The surface this nanobody covers is a stretch of β-strands and adjoining loops on a BclA C-terminal domain-containing protein from Thermoactinomycetaceae, where hydrophobic side chains lie among polar and charged ones. All structures and outcomes here are computed predictions, and none has been measured.

Target sequence: MSPAVSADVFRSNSKRFLPNQTLTFTTVGNRQGVRVNRNRAGEINALITTRPGTYQIDWIVQSISSSPVVVELNINRGAIAYRYAEDKNDIDQLIGLNFVKLRKGSIIRLINRGQRALTVTAQAPGTIRSLLRIHRL

Starting nanobody: QVQLVESGGGLVQAGGSLRLSCAASGITDRIQAMGWYRQAPGKERELVAGIDRKGRPLYYADSVKGRFTISRDNAKNTVYLQMNSLKPEDTAVYYCAALVLLRGLNTYWGQGTQVTVSS

Structure prediction before any mutation:
């Protein structure tokens, strides 16, 4: 029986991300057999695989915007998928659900690819505002 | 807290069609996405198709693109998988799944429904 290989990271506060900026997370939830990368401020900006295989990658971004929101699932500098929202002046939720065959050391990020800043936020204080989970099958 | 009940499986000849249904009950307002997985004997479970709560398709496996269509009836909390041009390699148990956000992100599973495609 193989050990579980999974991680989830989430953001429980609001933050603004400029166009082409990597979305970051504040908190590691579950983590087994996956490395996390942190920026200088200590926030998580990537998940890194330690084993090859097929991974289910799930992510949620809650945002408020007056313009279209575009989030990219990015792996090793290659775009895997895009999600769009055009819901003006209200909180909308973008969800990604992806199956991707990955090598060891694959770097997984979410990137704002919209033309304006994306504010990750939610209505209620302290609730999860964004989440990225990977799970090796 | 979320219960999923699949229906619509069965035996069909190659080239035929089936429509799977998955009815969700419980705390359905916390469901973020739903989807269909399948598992053939001796193989890993694979995601076939996914849909968000606004009815926007999120994913189709390459092997089913153009043949399968996922859809959603929000009034009934029901997701459908229309499977056309079925092939023997589509034979599997098909599972409905719901991605639910509570304290974290959790996946709930139905009991599965058998689809058998004869040549």

Residues are numbered sequentially along each chain, not by an antibody scheme. Each round makes replacements in the binder and compares the result with the running best, initially the starting design.

Q: Leu102, in the binder's CDR3 loop, has no lasting contact with the target. Is the Leu102Gly variant predicted to be the better binder?

A: No, it is predicted to be comparable. Glycine finds no partner either, so this side chain seems to matter little in the starting design, which we keep.

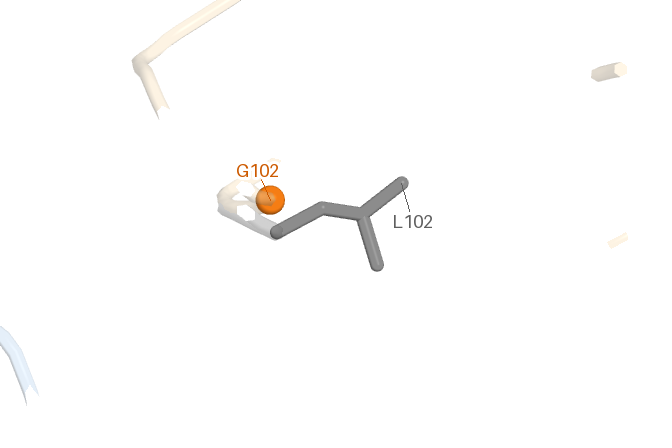
Leu102Gly, with the old side chain in gray and the new in orange; target residues, blue in close-ups, are too distant to appear here. These views use one predicted model apiece and draw its polar contacts as dashes; the text counts only contacts that most of the models share.

Q: Leu99 in CDR3 rests against target Asp58. How would you rate Leu99Glu: helps, hurts, or neutral?

A: It is predicted to hurt. No reliable bound arrangement emerges, plausibly because glutamate brings a negative charge up to the negative aspartate. Leucine stays.

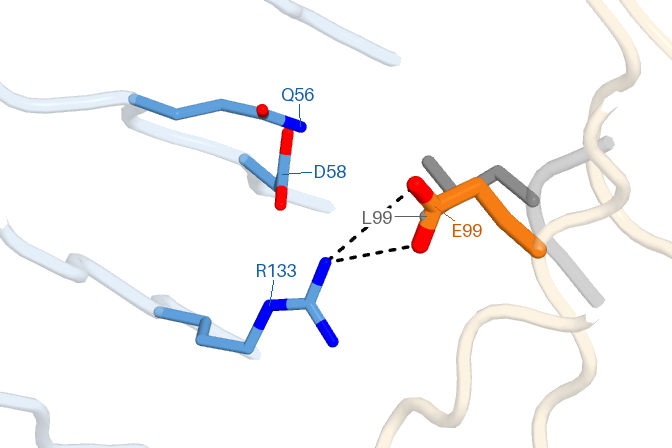
Leu99Glu beside target Gln56, Asp58 and Arg133.

Q: Leu101 in CDR3 only grazes target Ile60 and Gln93. Does Leu101Ile make the binder less effective?

A: No, it is modelled as about equally effective. Isoleucine sits more firmly against target Ile60, but exchanging hydrophobic side chains of the same size apparently changes little. We keep leucine.

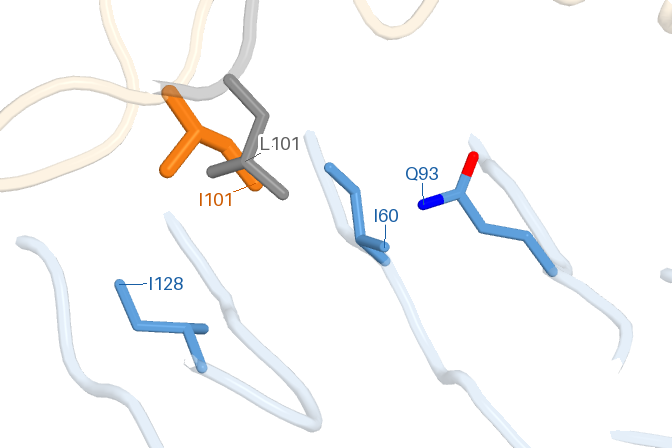
Leu101Ile with target Ile60, Gln93 and Ile128.

Q: Lys54 in CDR2 forms a salt bridge with target Asp92, while Asp29 in CDR1 and Leu102 in CDR3 have no regular partners. Would you expect Asp29Ser + Lys54Tyr + Leu102Gly to destabilise the complex?

A: No, the complex is predicted to be stabilised, and this becomes the running best. Tyr54 brushes target Ile91 and Gln93, Gly102 just reaches target Ile128, and Ser29 stays free. Evidently that salt bridge can be spared, but such light contacts do not explain the gain, and no single replacement can take the credit.

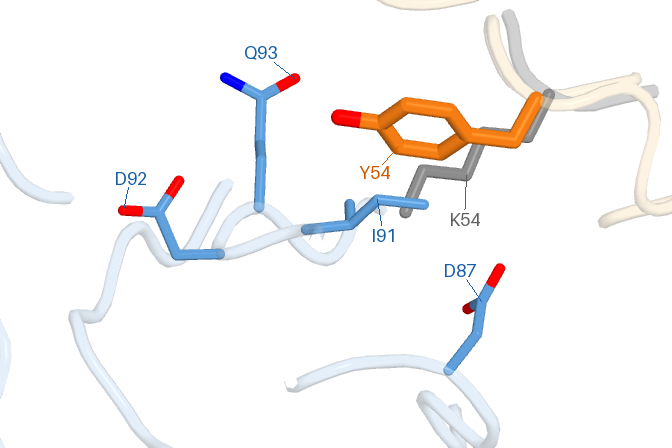
Lys54Tyr among target Asp87, Ile91, Asp92 and Gln93.

Q: Gln32 in CDR1 lies against target Ile60 and Gln93, hydrogen-bonding to the latter. Does Gln32Asn cost us anything in binding?

A: No, it gains predicted binding and is carried forward. Asparagine keeps the same partners and the hydrogen bond, although binder Leu99 loses its packing against target Leu97, as does binder Leu105 against target Ile60. The amide, now on a side chain one carbon shorter, may fit this spot more neatly.

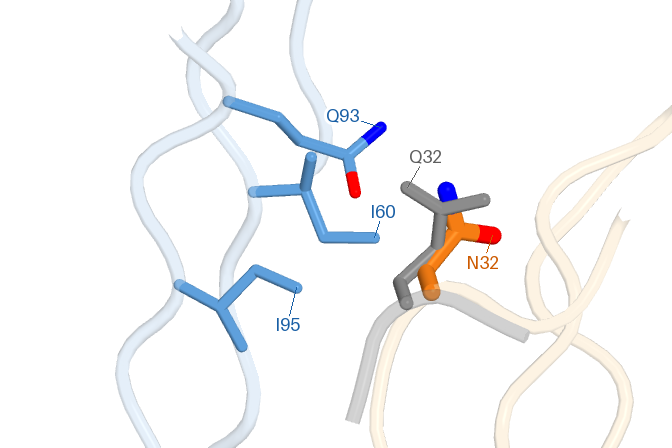
Gln32Asn with target Ile60, Gln93 and Ile95.

Q: Gly102 in CDR3 makes only glancing contact with target Ile128. Is Gly102Leu, which restores the original residue, predicted to give the better binder?

A: No, it is predicted to be far worse, so glycine stays. Leucine also just skims target Ile128, while binder Leu99 comes away from target Asp58. Since leucine and glycine are comparable in the first round, the preference seems to depend on the other replacements now present, perhaps through the shape of the loop.

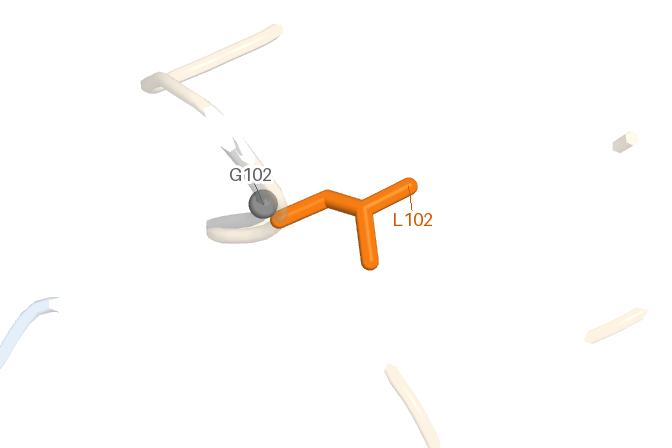
Gly102Leu, with no target residue near enough to draw.

Q: Binder Asn32 meets target Ile60 and hydrogen-bonds to Gln93. In CDR3, Leu99 touches target Asp58, and Leu105 lies on target Leu131 and Arg133, its backbone hydrogen-bonded to that arginine. Does Asn32Arg + Leu99Ala + Leu105Ala help, hurt, or make no difference?

A: It hurts predicted binding badly and is dropped. The binder can no longer be placed with confidence. The alanines remove hydrophobic bulk, and arginine may crowd a site suited to a small amide, but we cannot separate these effects.

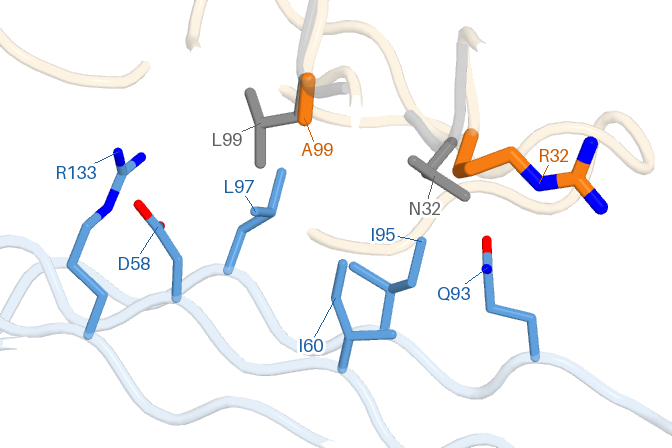
Asn32Arg + Leu99Ala, laid onto the earlier design's pose, with target Asp58, Ile60, Gln93, Ile95, Leu97 and Arg133.

Q: Asn106 in CDR3 has no consistent partner on the target. Does Asn106Tyr render the binder less effective?

A: Yes, it is predicted to be less effective, and asparagine stays. Tyrosine has no partner either, yet contacts shift elsewhere. Binder Leu101 gains target Gln62, and binder Gly102 forms a backbone-to-backbone hydrogen bond with target Ile128. Meanwhile binder Ala33 leaves target Ile95, and framework Tyr37 loses its packing and hydrogen bond with target Gln56. CDR3 may be settling at the expense of the remaining interface.

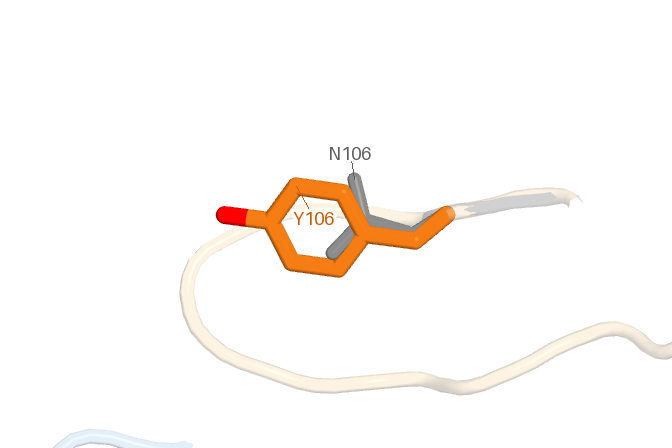
Asn106Tyr, with the old binder laid onto the new pose and no target residue within range.

Q: In the running best, Leu101 of CDR3 nestles among target Ile60, Ile128 and Leu131. Would you expect Leu101Met to destabilise the complex?

A: Yes, the modelled complex is greatly destabilised, so we keep leucine. Methionine retains target Ile60 and Ile128 but trades Leu131 for Gln62. Binder Glu46 also parts from target Phe99, and binder Leu99 from target Asp58. Given the earlier tolerance of isoleucine, this patch probably prefers a compact, branched side chain to a longer, flexible one.

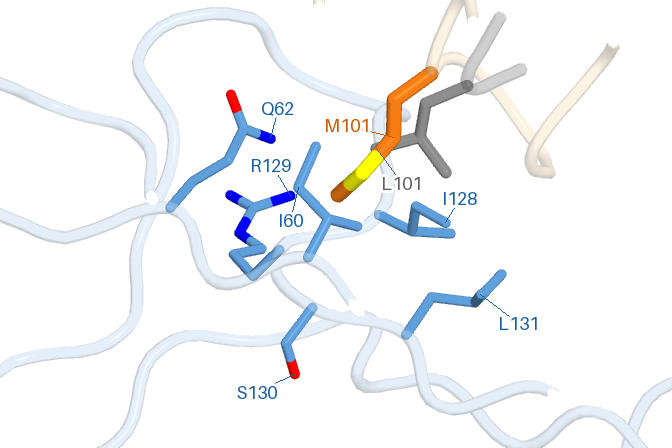
Leu101Met with target Ile60, Gln62, Ile128, Arg129, Ser130 and Leu131.

Q: Gly104 in CDR3 lightly touches target Ile128 and Leu131. Does Gly104Trp cost us any binding?

A: Yes, much of the predicted binding is lost, and glycine remains. Tryptophan reaches target Phe10 and Gly29, and binder Gly102 gains a backbone hydrogen bond with target Ile128. However, binder Asn32, Ala33 and Leu58 lose their packing against target Gln93, Ile95 and Leu97, respectively. The large ring may lever the binder away from that strand.

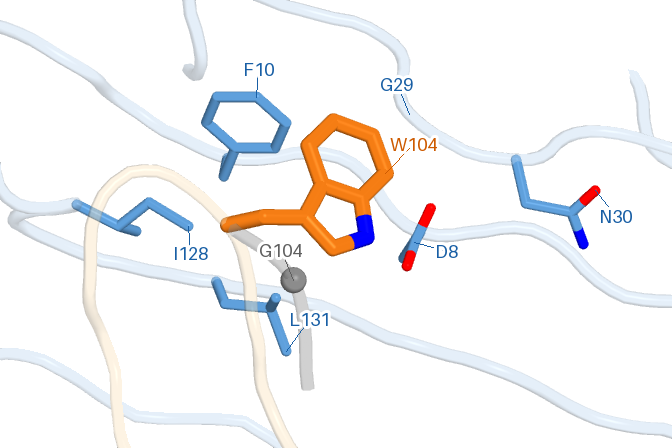
Gly104Trp with target Asp8, Phe10, Gly29, Asn30, Ile128 and Leu131.

Q: Binder Asn32 engages target Ile60 and Gln93. In CDR2, Arg53 grazes target Gln93, and Tyr59 leans on target Asn98 and Phe99. Is Asn32Leu + Arg53Ala + Tyr59Ser predicted to bind better?

A: No, it is predicted to be far worse and is set aside. There is no dependable complex to inspect. Losing the amide's hydrogen bond or the aromatic packing could contribute, though this round alone cannot assign blame.

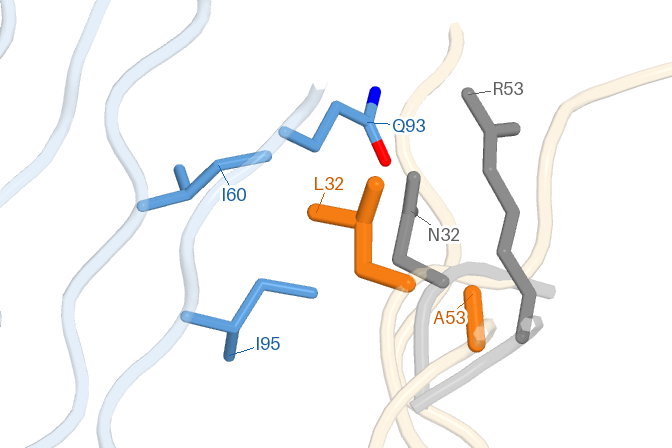
Asn32Leu + Arg53Ala beside target Ile60, Gln93 and Ile95.

Q: Tyr54 in CDR2 skims the target at Ile91, Asp92 and Gln93. Is Tyr54Met helpful, harmful, or neutral?

A: It is predicted to be harmful, so tyrosine stays. Methionine keeps only a faint contact with target Asp92, and binder Leu99 loses target Asp58. Tyrosine's broad ring and hydroxyl may better suit this partly hydrophobic, partly polar surface.

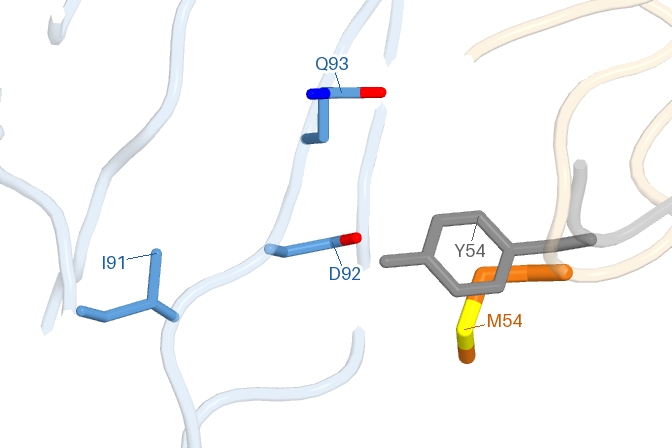
Tyr54Met with target Ile91, Asp92 and Gln93.

Q: Also in CDR2, Arg56 forms a salt bridge with target Asp92, Leu58 covers target Ile95 and Leu97, and Tyr59 meets target Asn98 and Phe99. Does Arg56Tyr + Leu58Arg + Tyr59His leave the binder less effective?

A: Yes, far less effective by prediction, and the running best stands. No convincing binding position is found. Putting a charge on the hydrophobic strand is one plausible cause and removing the salt bridge another, but neither is tested alone.

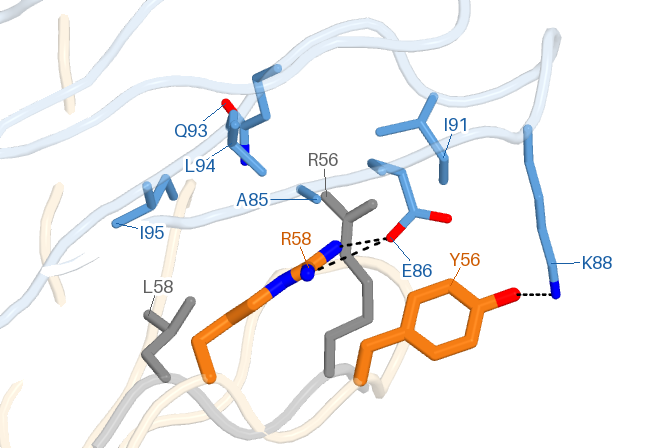
Arg56Tyr + Leu58Arg with target Ala85, Glu86, Lys88, Ile91, Gln93, Leu94 and Ile95.

Q: Leu105 in CDR3 presses against target Leu131 and Arg133, and its backbone hydrogen-bonds to the arginine. Should we expect Leu105Lys to destabilise the complex?

A: Yes, the predicted destabilisation is large, and leucine is retained. The variant has no well-defined placement on the target. Lysine probably both spoils the hydrophobic fit and brings a positive charge close to the arginine's own.

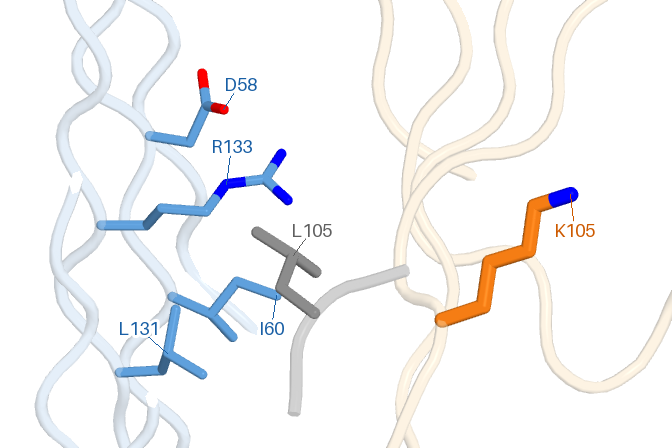
Leu105Lys, laid onto the earlier design's pose, with target Asp58, Ile60, Leu131 and Arg133.

Q: Tyr59 in CDR2 rests on target Asn98 and Phe99. Does Tyr59Asn cost us anything?

A: No, predicted binding roughly holds, though without a gain we keep tyrosine. Asparagine hydrogen-bonds to the backbone of target Leu97. Binder Tyr37 shifts its packing from target Gln56 to Phe99, and binder Leu99 picks up target Leu97. These contacts may make up for the missing ring.

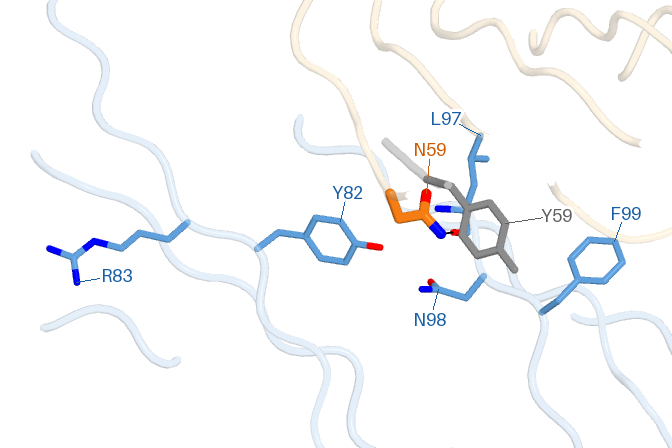
Tyr59Asn with target Tyr82, Arg83, Leu97, Asn98 and Phe99.

Q: Asn32 in CDR1 sits against target Ile60 and Gln93, with a hydrogen bond to the glutamine. Is Asn32Leu alone predicted to make a better binder?

A: No, it is predicted to be far worse, and asparagine stays. The bound arrangement becomes uncertain. Leucine is similar in size, but its side chain cannot hydrogen-bond, which suggests that the amide shared by asparagine and glutamine matters. This replacement could by itself account for the earlier result with Asn32Leu + Arg53Ala + Tyr59Ser.

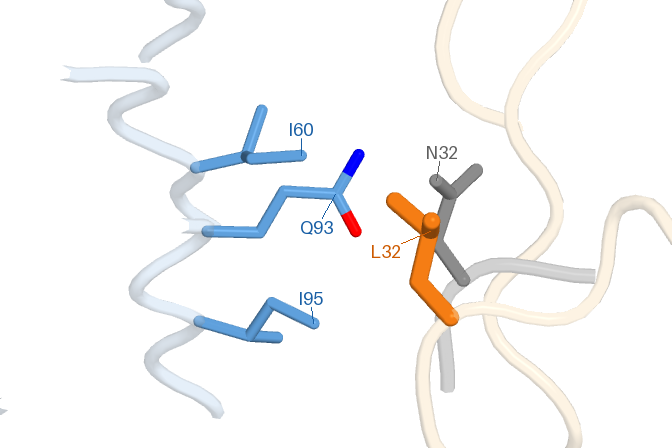
Asn32Leu with target Ile60, Gln93 and Ile95.

Q: Arg53 in CDR2 only brushes target Gln93. How would you rate Arg53Ser: helps, hurts, or neutral?

A: It is predicted to help, and it joins the running best. Serine has no lasting target contact, but Arg30 in CDR1 now forms a salt bridge with target Asp92 and lies against target Gln93. Binder Asn32 gives up its packing on that glutamine while keeping the hydrogen bond. Removing a bulky, positive side chain may let another arginine move into a more useful position.

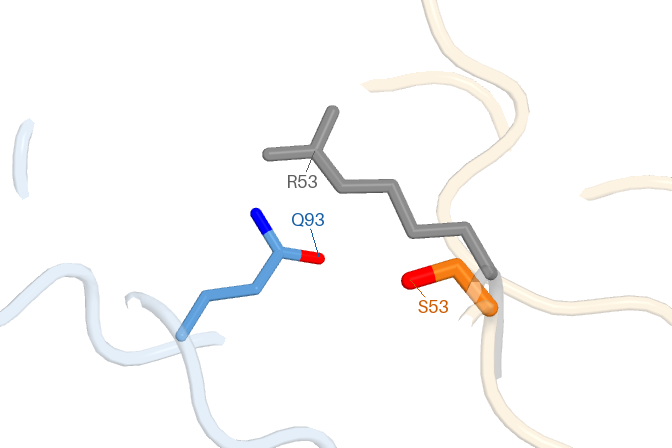
Arg53Ser beside target Gln93.

The overall best design carries Asp29Ser + Gln32Asn + Arg53Ser + Lys54Tyr + Leu102Gly. It is predicted to bind far better than the starting nanobody, with a confidently modelled interface.

Final sequence: QVQLVESGGGLVQAGGSLRLSCAASGITSRINAMGWYRQAPGKERELVAGIDSYGRPLYYADSVKGRFTISRDNAKNTVYLQMNSLKPEDTAVYYCAALVLGRGLNTYWGQGTQVTVSS

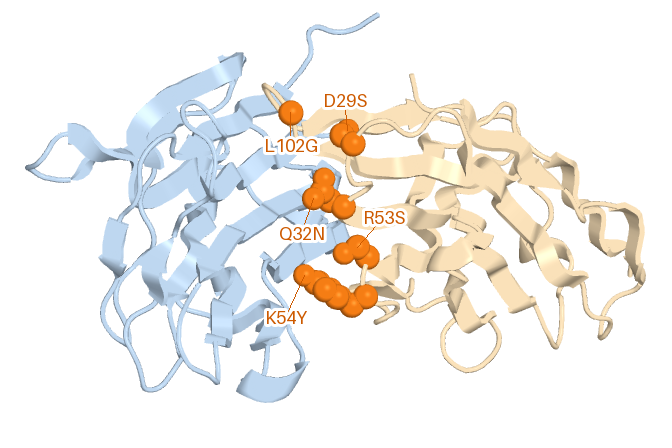
The whole final complex, with the target in pale blue, the binder in pale orange and side chains that differ from the start as orange spheres.

So what does this target want from a binder? The predictions favor hydrophobic cover for its strands: binder Ala33, Leu47 and Leu58 lie across target Ile95, Leu97 and Phe99. In CDR3 they favor a branched hydrophobic residue at 101 against target Ile60, leucine at 99 beside target Asp58, and leucine at 105 against target Leu131 and Arg133. That arginine also hydrogen-bonds to binder Thr107 and the backbone of Leu105. In the improved binder, glycine is preferred at 102 and 104.

Among the polar contacts, the predictions favor an amide at binder position 32, preferably asparagine, to hydrogen-bond with target Gln93. Binder Tyr54 ends up against target Ile91 and hydrogen-bonded to target Asp92, which also pairs with binder Arg30 once position 53 is serine. Binder position 59 accepts either tyrosine or asparagine.

On the binder, the predictions argue against glutamate at 99 or lysine at 105, each facing a like charge, as well as leucine at 32 and methionine at 54 or 101. They also disfavor added bulk at 102, 104 or 106, where a residue with little target contact of its own can still disturb the interface elsewhere.